The starting design is an antibody Fv, with a heavy chain (HC) and a light chain (LC), directed at subunit F of a bacterial V-type ATP synthase. All structures and binding outcomes here are computed, not measured.

Target: MKIAVIGPESGIIPFRAIGGDTYAVGEKPDEIVREVLGRDYGIVFITEDTINRLEDRKIIMETEINVVPIPGVGGETGFGRERIRELIKRAVGVDLGGEK

Starting design: VH: QVQLVQSGAEVKKPGSSVKVSCKASGGSFSDSVIGWVRQAPGQGLEWVGSVIPATGFANYARKFQGRVTITADKSSNIAYMELTSLRFEDTAVYYCARYTREYDDDDDDDYGTITPVWGQGTTVTVSS VL: QSALTQPPSASGSPGQSVTISCTGTYNLSSKKNSLSWYQQHAGKVPKLMIFEFTKRASGVPDRFSGSKSGNTASLTVSGLQAEDEADYYCSSFAWNIALSVFGGGTKLTVL

Backbone model:
């Protein structure tokens, strides 16, 4: 399964280590989100702030790809790696560490 | 059955803020989404925003971004919608809605069945 | 602008069938969307009639039915009765991003 992560640079760094493609976005993420959802990904994680910055949120409603909101990652978020793993597990119904 | 009980009617002046509460009884917020929908007099239903109590993620309609905050307290099963910088056009009935997801026997790879339940509404009147 | 479009009005005579459409700017048949129909009489709280495109809510008569095809969901009211005169709203809900959209509503008149 191919995994993509979309968010500001600071929010995507932790996900490079799990083998996913990362896509940095800024103030107007719509074009990048649309492009990524046009590719052959099984799951696309998008930071919560990026979802709220989308001008056209029906992009996410149209796709058959599993889109999962994730918190921004920084010192002040309070989310650890185990919490993020739980969110991923909930979204796909399996633990990605043991999948396949 | 889950029941949603909202706080009472409010009369507010322009420029002020209102905070409406929505308490769930007979159920838990932890596996739900709490949405807020308003209806101005003679108008249709309009989504204001929603919150996922388990994660705290809130998603807002574009129109309200910057002046609405939607939160949920999992321990008390109360959700809140705060709308600031009130205008005359914010006069409306504000409803909370709780979406729950139930799976049938073999739905691990399915989104399940989503059932909405609505609160009774809270009238907010903005007048000078 | 709503991503769901409904006709502003619909009408029928008692005993007839009326179908109200709800057309999205996206594919409503995707399993990732949940679509509901609400009935609202003047001055009342909206009442859930149909959820998950086709399922009737508890206590809703079987003369109310929902269907979907591509970008369109439909509510059909058969055996039309005077009490069916109300406003009807479709609403789409995307669980994983907590996003809801409402159609503009359809005023159903019973002639």
């Amino acid at each position: 399964m191919k995994i993509a992560v979309i968010g500001p640079e600071s929010g995507i760094i932790p996900f490079r280590a799990i083998g996913g493609d990362t896509y940095a976005v800024g103030e107007k993420p719509d074009e990048i989100v649309r492009e990524v959802l046009g590719r052959d990904y099984g799951i696309v994680f998008i930071t919560e702030d990026t979802i709220n910055r989308l001008e056209d949120r029906k992009i996410i409603m149209e796709t058959e790809i599993n889109v999962v909101p994730i918190p921004g990652v920084g010192g002040e978020t309070g989310f650890g790696r185990e919490r993020i793993r739980e969110l991923i597990k909930r979204a796909v119904g399996v633990d990605l560490g043991g999948e396949k | 059955q889950v029941q949603l009980v909202q706080s009472g009617a409010e009369v507010k002046k322009p420029g002020s803020s209102v905070k409406v509460s929505c308490k769930a009884s007979g159920g838990s917020f932890s596996d739900s989404v709490i949405g807020w929908v308003r209806q101005a007099p003679g108008q249709g239903l309009e989504w204001v925003g929603s919150v996922i109590p388990a994660t705290g993620f809130a998603n807002y309609a574009r129109k309200f971004q910057g002046r609405v905050t939607i939160t949920a307290d999992k321990s008390s099963n109360i959700a809140y919608m705060e709308l600031t910088s009130l205008r005359f056009e914010d006069t409306a009935v504000y409803y909370c809605a709780r979406y729950t997801r139930e799976y049938d026997d073999d739905d691990d790879d399915d989104y399940g069945t989503i059932t909405p339940v609505w609160g009774q509404g809270t009238t907010v009147t903005v007048s000078s | 602008q709503s991503a769901l479009t409904q006709p502003p009005s619909a009408s029928g005579s008692p005993g007839q069938s009326v179908t109200i459409s709800c057309t999205g700017t996206y594919n409503l048949s995707s399993k990732k969307n949940s679509l509901s129909w609400y009935q609202q009489h003047a001055g009342k709280v909206p009442k859930l009639m149909i959820f998950e495109f086709t399922k009737r809510a508890s206590g809703v008569p079987d003369r109310f039915s929902g269907s979907k095809s591509g970008n369109t969901a439909s509510l059909t009211v058969s055996g039309l009765q005077a009490e069916d005169e109300a406003d009807y709203y479709c609403s789409s809900f995307a669980w994983n991003i907590a996003l809801s959209v409402f159609g503009g509503g359809t005023k159903l008149t019973v002639l």

Numbering is sequential along each chain, and residues without an HC or LC label belong to the target. In CDR-H2, HC Phe57 rests on Glu48, Ile51 and Pro69, while neighboring residues hydrogen-bond to Asn52 and Arg57. CDR-L1 and CDR-L3 surround helical Met61 and reach along the following loop to the strand carrying Val67. Each round mutates the baseline, the best design so far.

## Round 1

LC Ile97→Met lowers predicted binding. In CDR-L3, the isoleucine packs against Ile60, and the longer methionine also reaches Ile51, Val67 and Pro69. The wider hydrophobic contact does not explain the loss, though ordering a flexible side chain may carry a cost. The baseline stays.

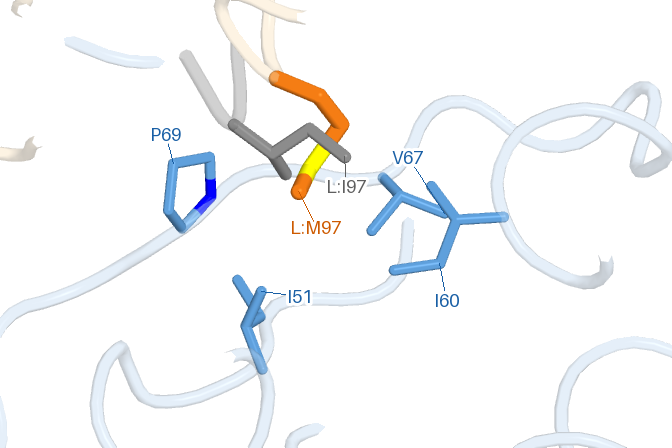
LC Ile97→Met beside Ile51, Ile60, Val67 and Pro69, with the old side chain gray, the new one orange and target residues blue. Throughout, dashed lines are the polar contacts of just the one model drawn; only those that persist from model to model count as bonds in the text.

## Round 2

With HC Thr55→Asn/LC Ser30→Gly, predicted binding drops. HC Thr55 only grazes Glu48, Arg83 and Leu87, while LC Ser30 hydrogen-bonds to Glu64. Glycine cannot make that side-chain bond and may loosen CDR-L1, but the variant has no reliable pose and either mutation could be responsible. Neither is kept.

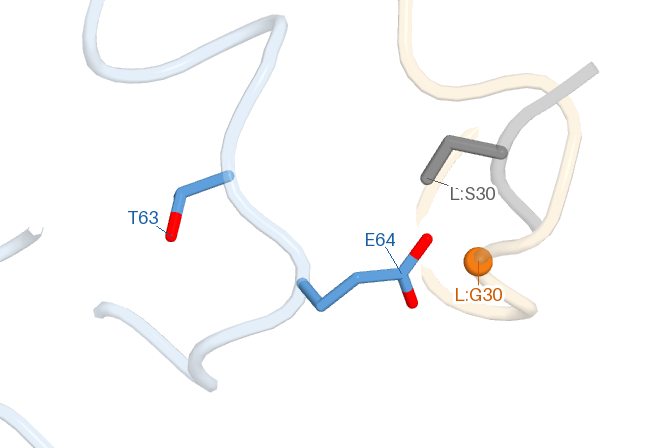
LC Ser30→Gly with Thr63 and Glu64.

## Round 3

The LC Ser92→Gly variant should bind far less tightly than the baseline, and it is dropped. The serine hardly meets Met61, yet without it no dependable pose emerges. It may help hold CDR-L3 in shape, a job that flexible glycine would do poorly.

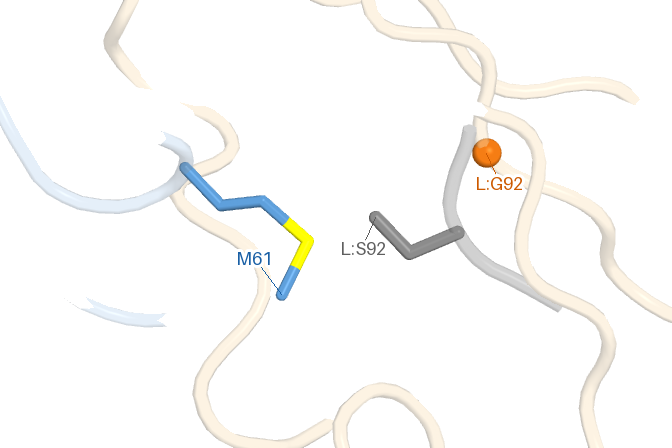
LC Ser92→Gly near Met61.

## Round 4

HC Ala54→Ser/LC Asn96→Phe moves predicted binding downward. HC position 54 makes no lasting contact with either side chain. LC Asn96 hydrogen-bonds to the Val67 backbone, whereas phenylalanine merely brushes Val67 and Pro69, and HC Gln65 also loses its bond to the Asn52 backbone. The ring seems a poor trade, though its effect is not isolated. Both mutations are discarded.

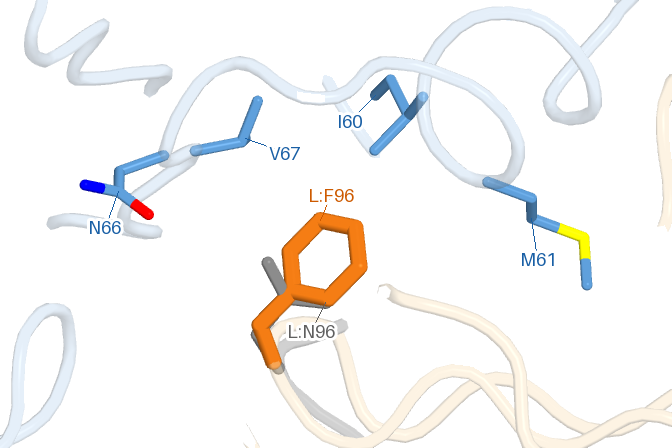
LC Asn96→Phe with Ile60, Met61, Asn66 and Val67.

## Round 5

Given HC Phe57→Leu, predicted binding falls steeply. The phenyl ring spans Glu48, Ile51 and Pro69, and the leucine variant cannot be placed with confidence. Leucine is hydrophobic too, so the site probably needs the ring's size and flat face. Phenylalanine stays.

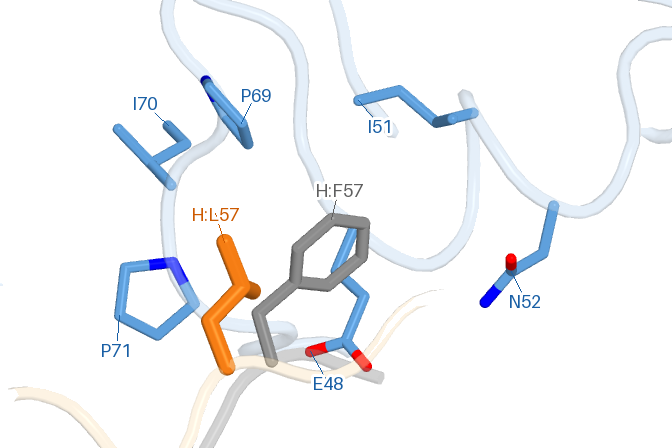
HC Phe57→Leu among Glu48, Ile51, Asn52, Pro69, Ile70 and Pro71.

## Round 6

The HC Asn59→Leu/LC Ile97→Met variant should bind more tightly than the baseline. HC position 59 exchanges a hydrogen bond to Arg57 for packing against Ile51, Asn52 and Arg57. LC Met97 again reaches Ile51, Ile60, Val67 and Pro69.

Since methionine alone was unfavorable, adding the leucine makes the difference. Both touch Ile51 and may form a continuous hydrophobic patch, but leucine is not tested alone, so it may not need that partner. The pair becomes the baseline.

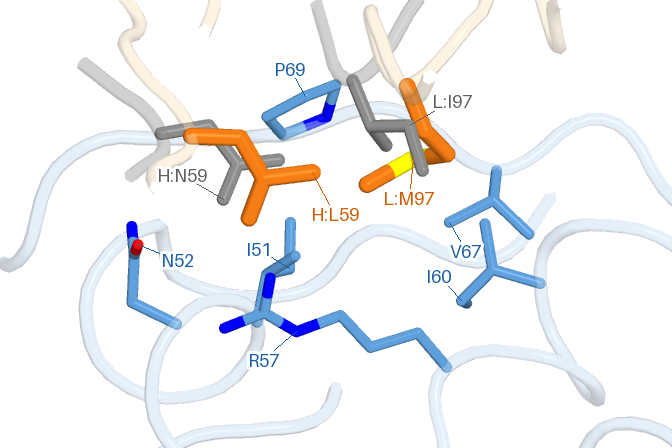
HC Asn59→Leu/LC Ile97→Met with Ile51, Asn52, Arg57, Ile60, Val67 and Pro69.

## Round 7

HC Phe57→Lys/LC Ala94→Trp sends predicted binding sharply downward, leaving no trustworthy pose. Lysine could in principle pair with Glu48, but it gives up the ring lying on Ile51 and Pro69. Tryptophan adds considerable bulk where alanine just reaches Met61. Either could disrupt the fit, and neither is carried forward.

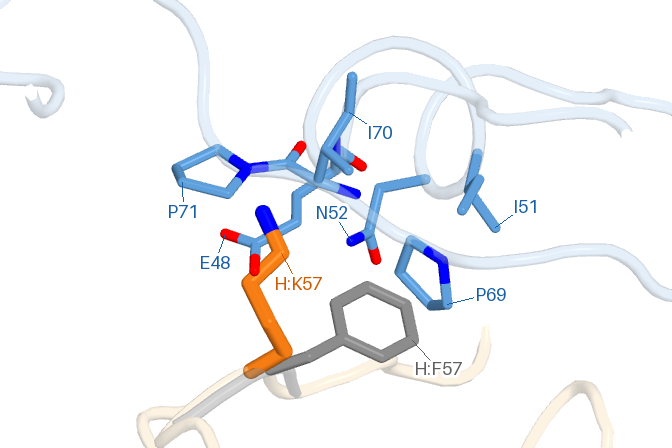
HC Phe57→Lys, laid onto the earlier design's pose, with Glu48, Ile51, Asn52, Pro69, Ile70 and Pro71.

## Round 8

With HC Phe57→Trp/LC Ser30→His, predicted binding declines. Tryptophan keeps the phenylalanine's packing partners and adds a hydrogen bond to Asn52. LC Ser30, which in this baseline packs against Glu62 and bonds to the Thr63 backbone, gives way to a histidine that only skims Glu64.

The pose shifts: LC Lys32 picks up the Thr63 backbone, but HC Leu59 leaves Ile51, and HC Tyr60 and HC Gln65 lose contacts with Asn52. Either larger side chain may be displacing its neighbors. The baseline stays.

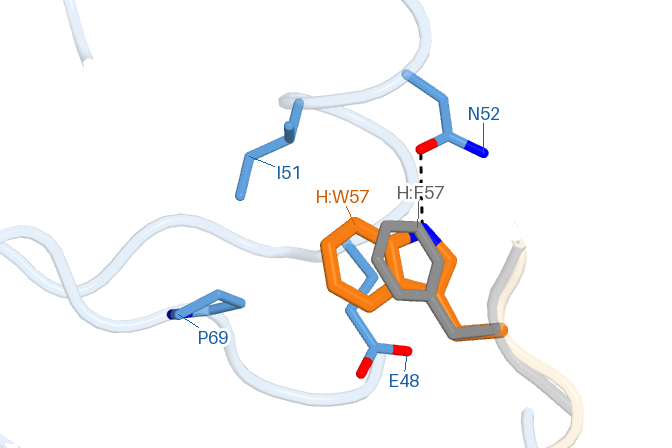
HC Phe57→Trp with Glu48, Ile51, Asn52 and Pro69, the old binder laid onto the new pose.

## Round 9

The HC Ala58→His/LC Asn96→Leu variant should bind about as well as the baseline. HC position 58 loses its backbone hydrogen bond to Asn52, and LC position 96 swaps a bond to Asn66 for packing on Asn66, Val67 and Ala91.

In a shifted pose, HC Ile52 meets Arg90 and HC Arg101 bonds to the backbone of Arg90 and Ala91. Meanwhile, HC Leu59 slips off Ile51 and Asn52, and HC Tyr60 releases Asn52. Gains and losses appear to cancel, and the pair is not kept.

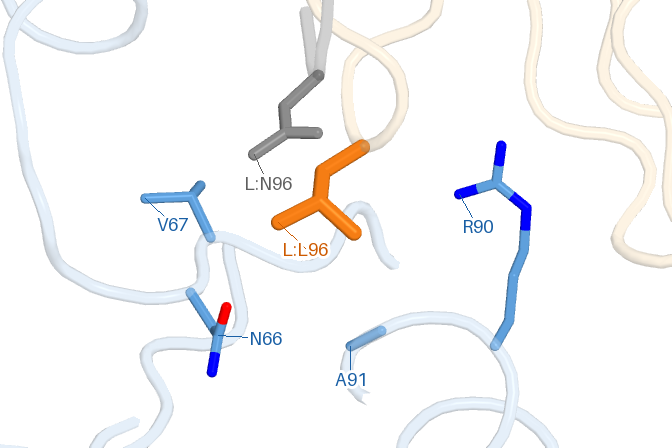
LC Asn96→Leu with Asn66, Val67, Arg90 and Ala91.

## Round 10

LC Ala94→Val moves predicted binding upward. Alanine scarcely reaches Met61, whereas valine packs against it. The added methyl groups probably fill a small gap beside this hydrophobic side chain. Valine joins the baseline.

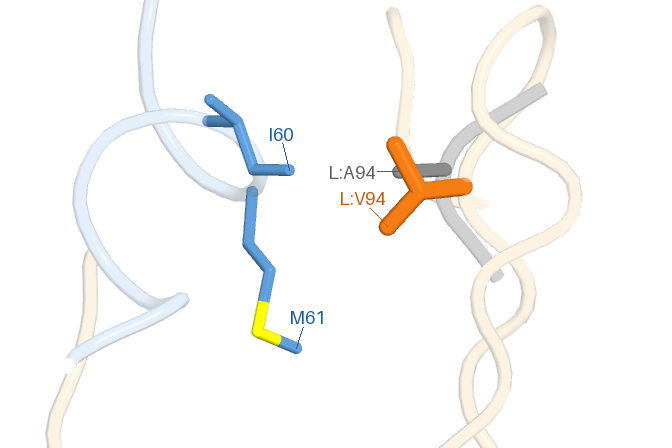
LC Ala94→Val beside Ile60 and Met61.

## Round 11

Given LC Asn96→Trp, predicted binding drops. The hydrogen bond to the Val67 backbone is replaced by glancing contacts with Val67, Pro69, Arg90 and Ala91, and LC Leu99 comes off Ile60. New bonds from HC Gln65 to the Asn52 backbone and from LC Lys32 to Asn66 apparently do not compensate. The large ring seems to find no snug seat, so asparagine stays.

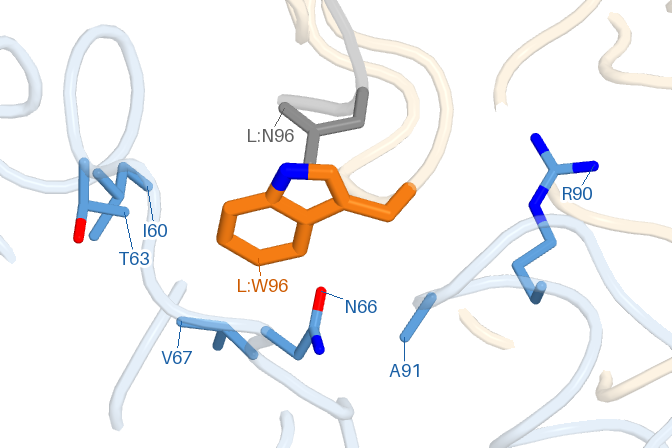
LC Asn96→Trp with Ile60, Thr63, Asn66, Val67, Arg90 and Ala91.

## Round 12

The HC Tyr103→Glu/LC Trp95→Phe variant should bind more tightly, and it becomes the baseline. Neither position, in CDR-H3 and CDR-L3 respectively, holds a persistent target contact before or after. The contacts therefore do not explain the gain, and neither mutation can be credited alone.

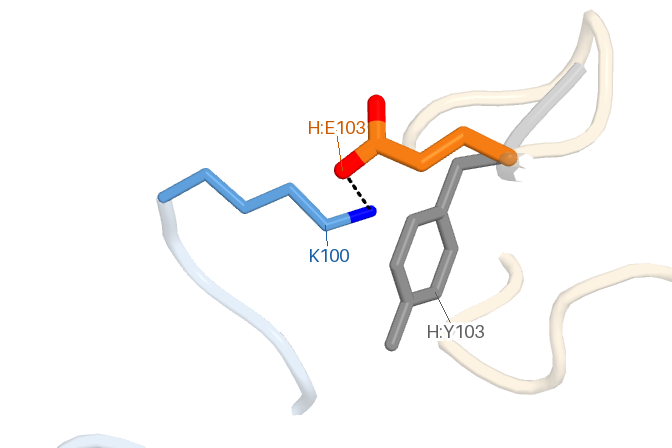
HC Tyr103→Glu with the target's Lys100.

## Round 13

HC Asp110→Gln leaves predicted binding about level. Neither side chain engages the target steadily, so removing this negative charge from CDR-H3 seems to matter little. Aspartate is retained.

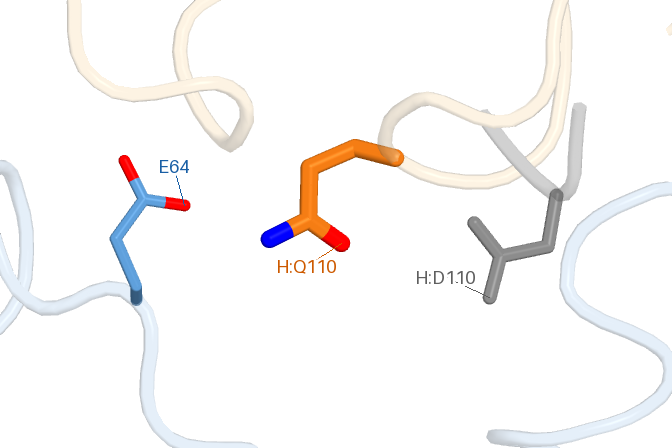
HC Asp110→Gln with Glu64, the old binder laid onto the new pose.

## Round 14

With LC Asn96→Tyr, predicted binding falls sharply. In this baseline the asparagine only brushes Pro69, and tyrosine does the same. Elsewhere, HC Arg62 comes close to Arg57, which may bring repulsion between positive charges. The local contacts do not explain so large a loss, but it matches the other variants with an aromatic ring here. The mutation is dropped.

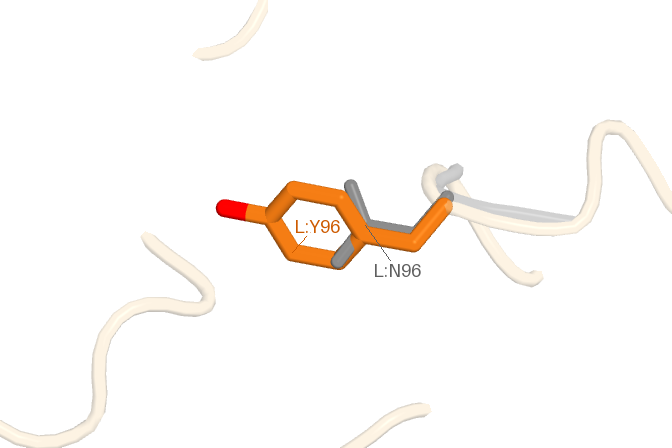
LC Asn96→Tyr, with no target residue close enough to be drawn.

## Round 15

The LC Val94→Ile variant should bind less tightly than the baseline. Both side chains pack on Met61, but with isoleucine HC Leu59 loses Ile51, LC Asn27 loses its packing on Glu62, and HC Arg62 approaches Arg57. New hydrogen bonds run from HC Arg62 to the Leu54 backbone and from LC Ser30 to the Thr63 backbone. The extra carbon may slightly overfill the space, and valine stays.

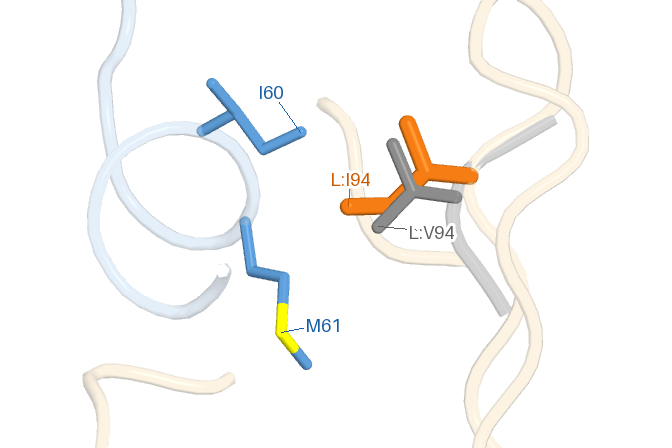
LC Val94→Ile beside Ile60 and Met61.

## The resulting design

The best design comes from round 12 and carries HC Asn59→Leu/Tyr103→Glu and LC Ala94→Val/Trp95→Phe/Ile97→Met. It has a confidently modeled interface and is predicted to bind far better than the start.

Final design: VH: QVQLVQSGAEVKKPGSSVKVSCKASGGSFSDSVIGWVRQAPGQGLEWVGSVIPATGFALYARKFQGRVTITADKSSNIAYMELTSLRFEDTAVYYCARYTREEDDDDDDDYGTITPVWGQGTTVTVSS VL: QSALTQPPSASGSPGQSVTISCTGTYNLSSKKNSLSWYQQHAGKVPKLMIFEFTKRASGVPDRFSGSKSGNTASLTVSGLQAEDEADYYCSSFVFNMALSVFGGGTKLTVL

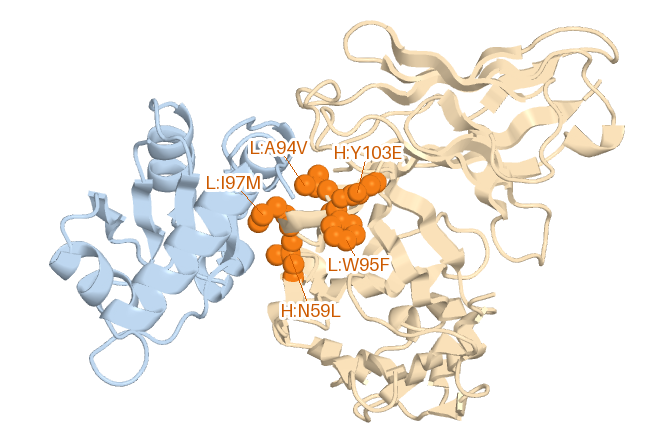
The whole final complex, with the target pale blue, the binder pale orange and side chains that differ from the start as orange spheres.

## What this target wants

The predictions favor hydrophobic cover over Ile51, Ile60, Met61, Val67 and Pro69. That means phenylalanine at HC 57, leucine at HC 59 (tested only alongside LC Met97) and valine at LC 94, which suits Met61 better than smaller alanine or larger isoleucine. LC Tyr26, LC Leu99 and LC Val101 also pack around Met61.

Polar contacts line this core. The backbone of HC Ala58 and HC Tyr60 bonds to Asn52, with HC Tyr60 also reaching Arg57, while CDR-L1 residues, including the small LC Ser30, hydrogen-bond along Met61 to Ile65. HC Glu103 and LC Phe95 are favored as a pair for reasons that remain unclear.

The predictions argue against removing the ring at HC 57, placing glycine at LC 92 or putting an aromatic residue at LC 96. They also suggest caution with extra bulk that gains local contacts while pulling HC Leu59 away from Ile51.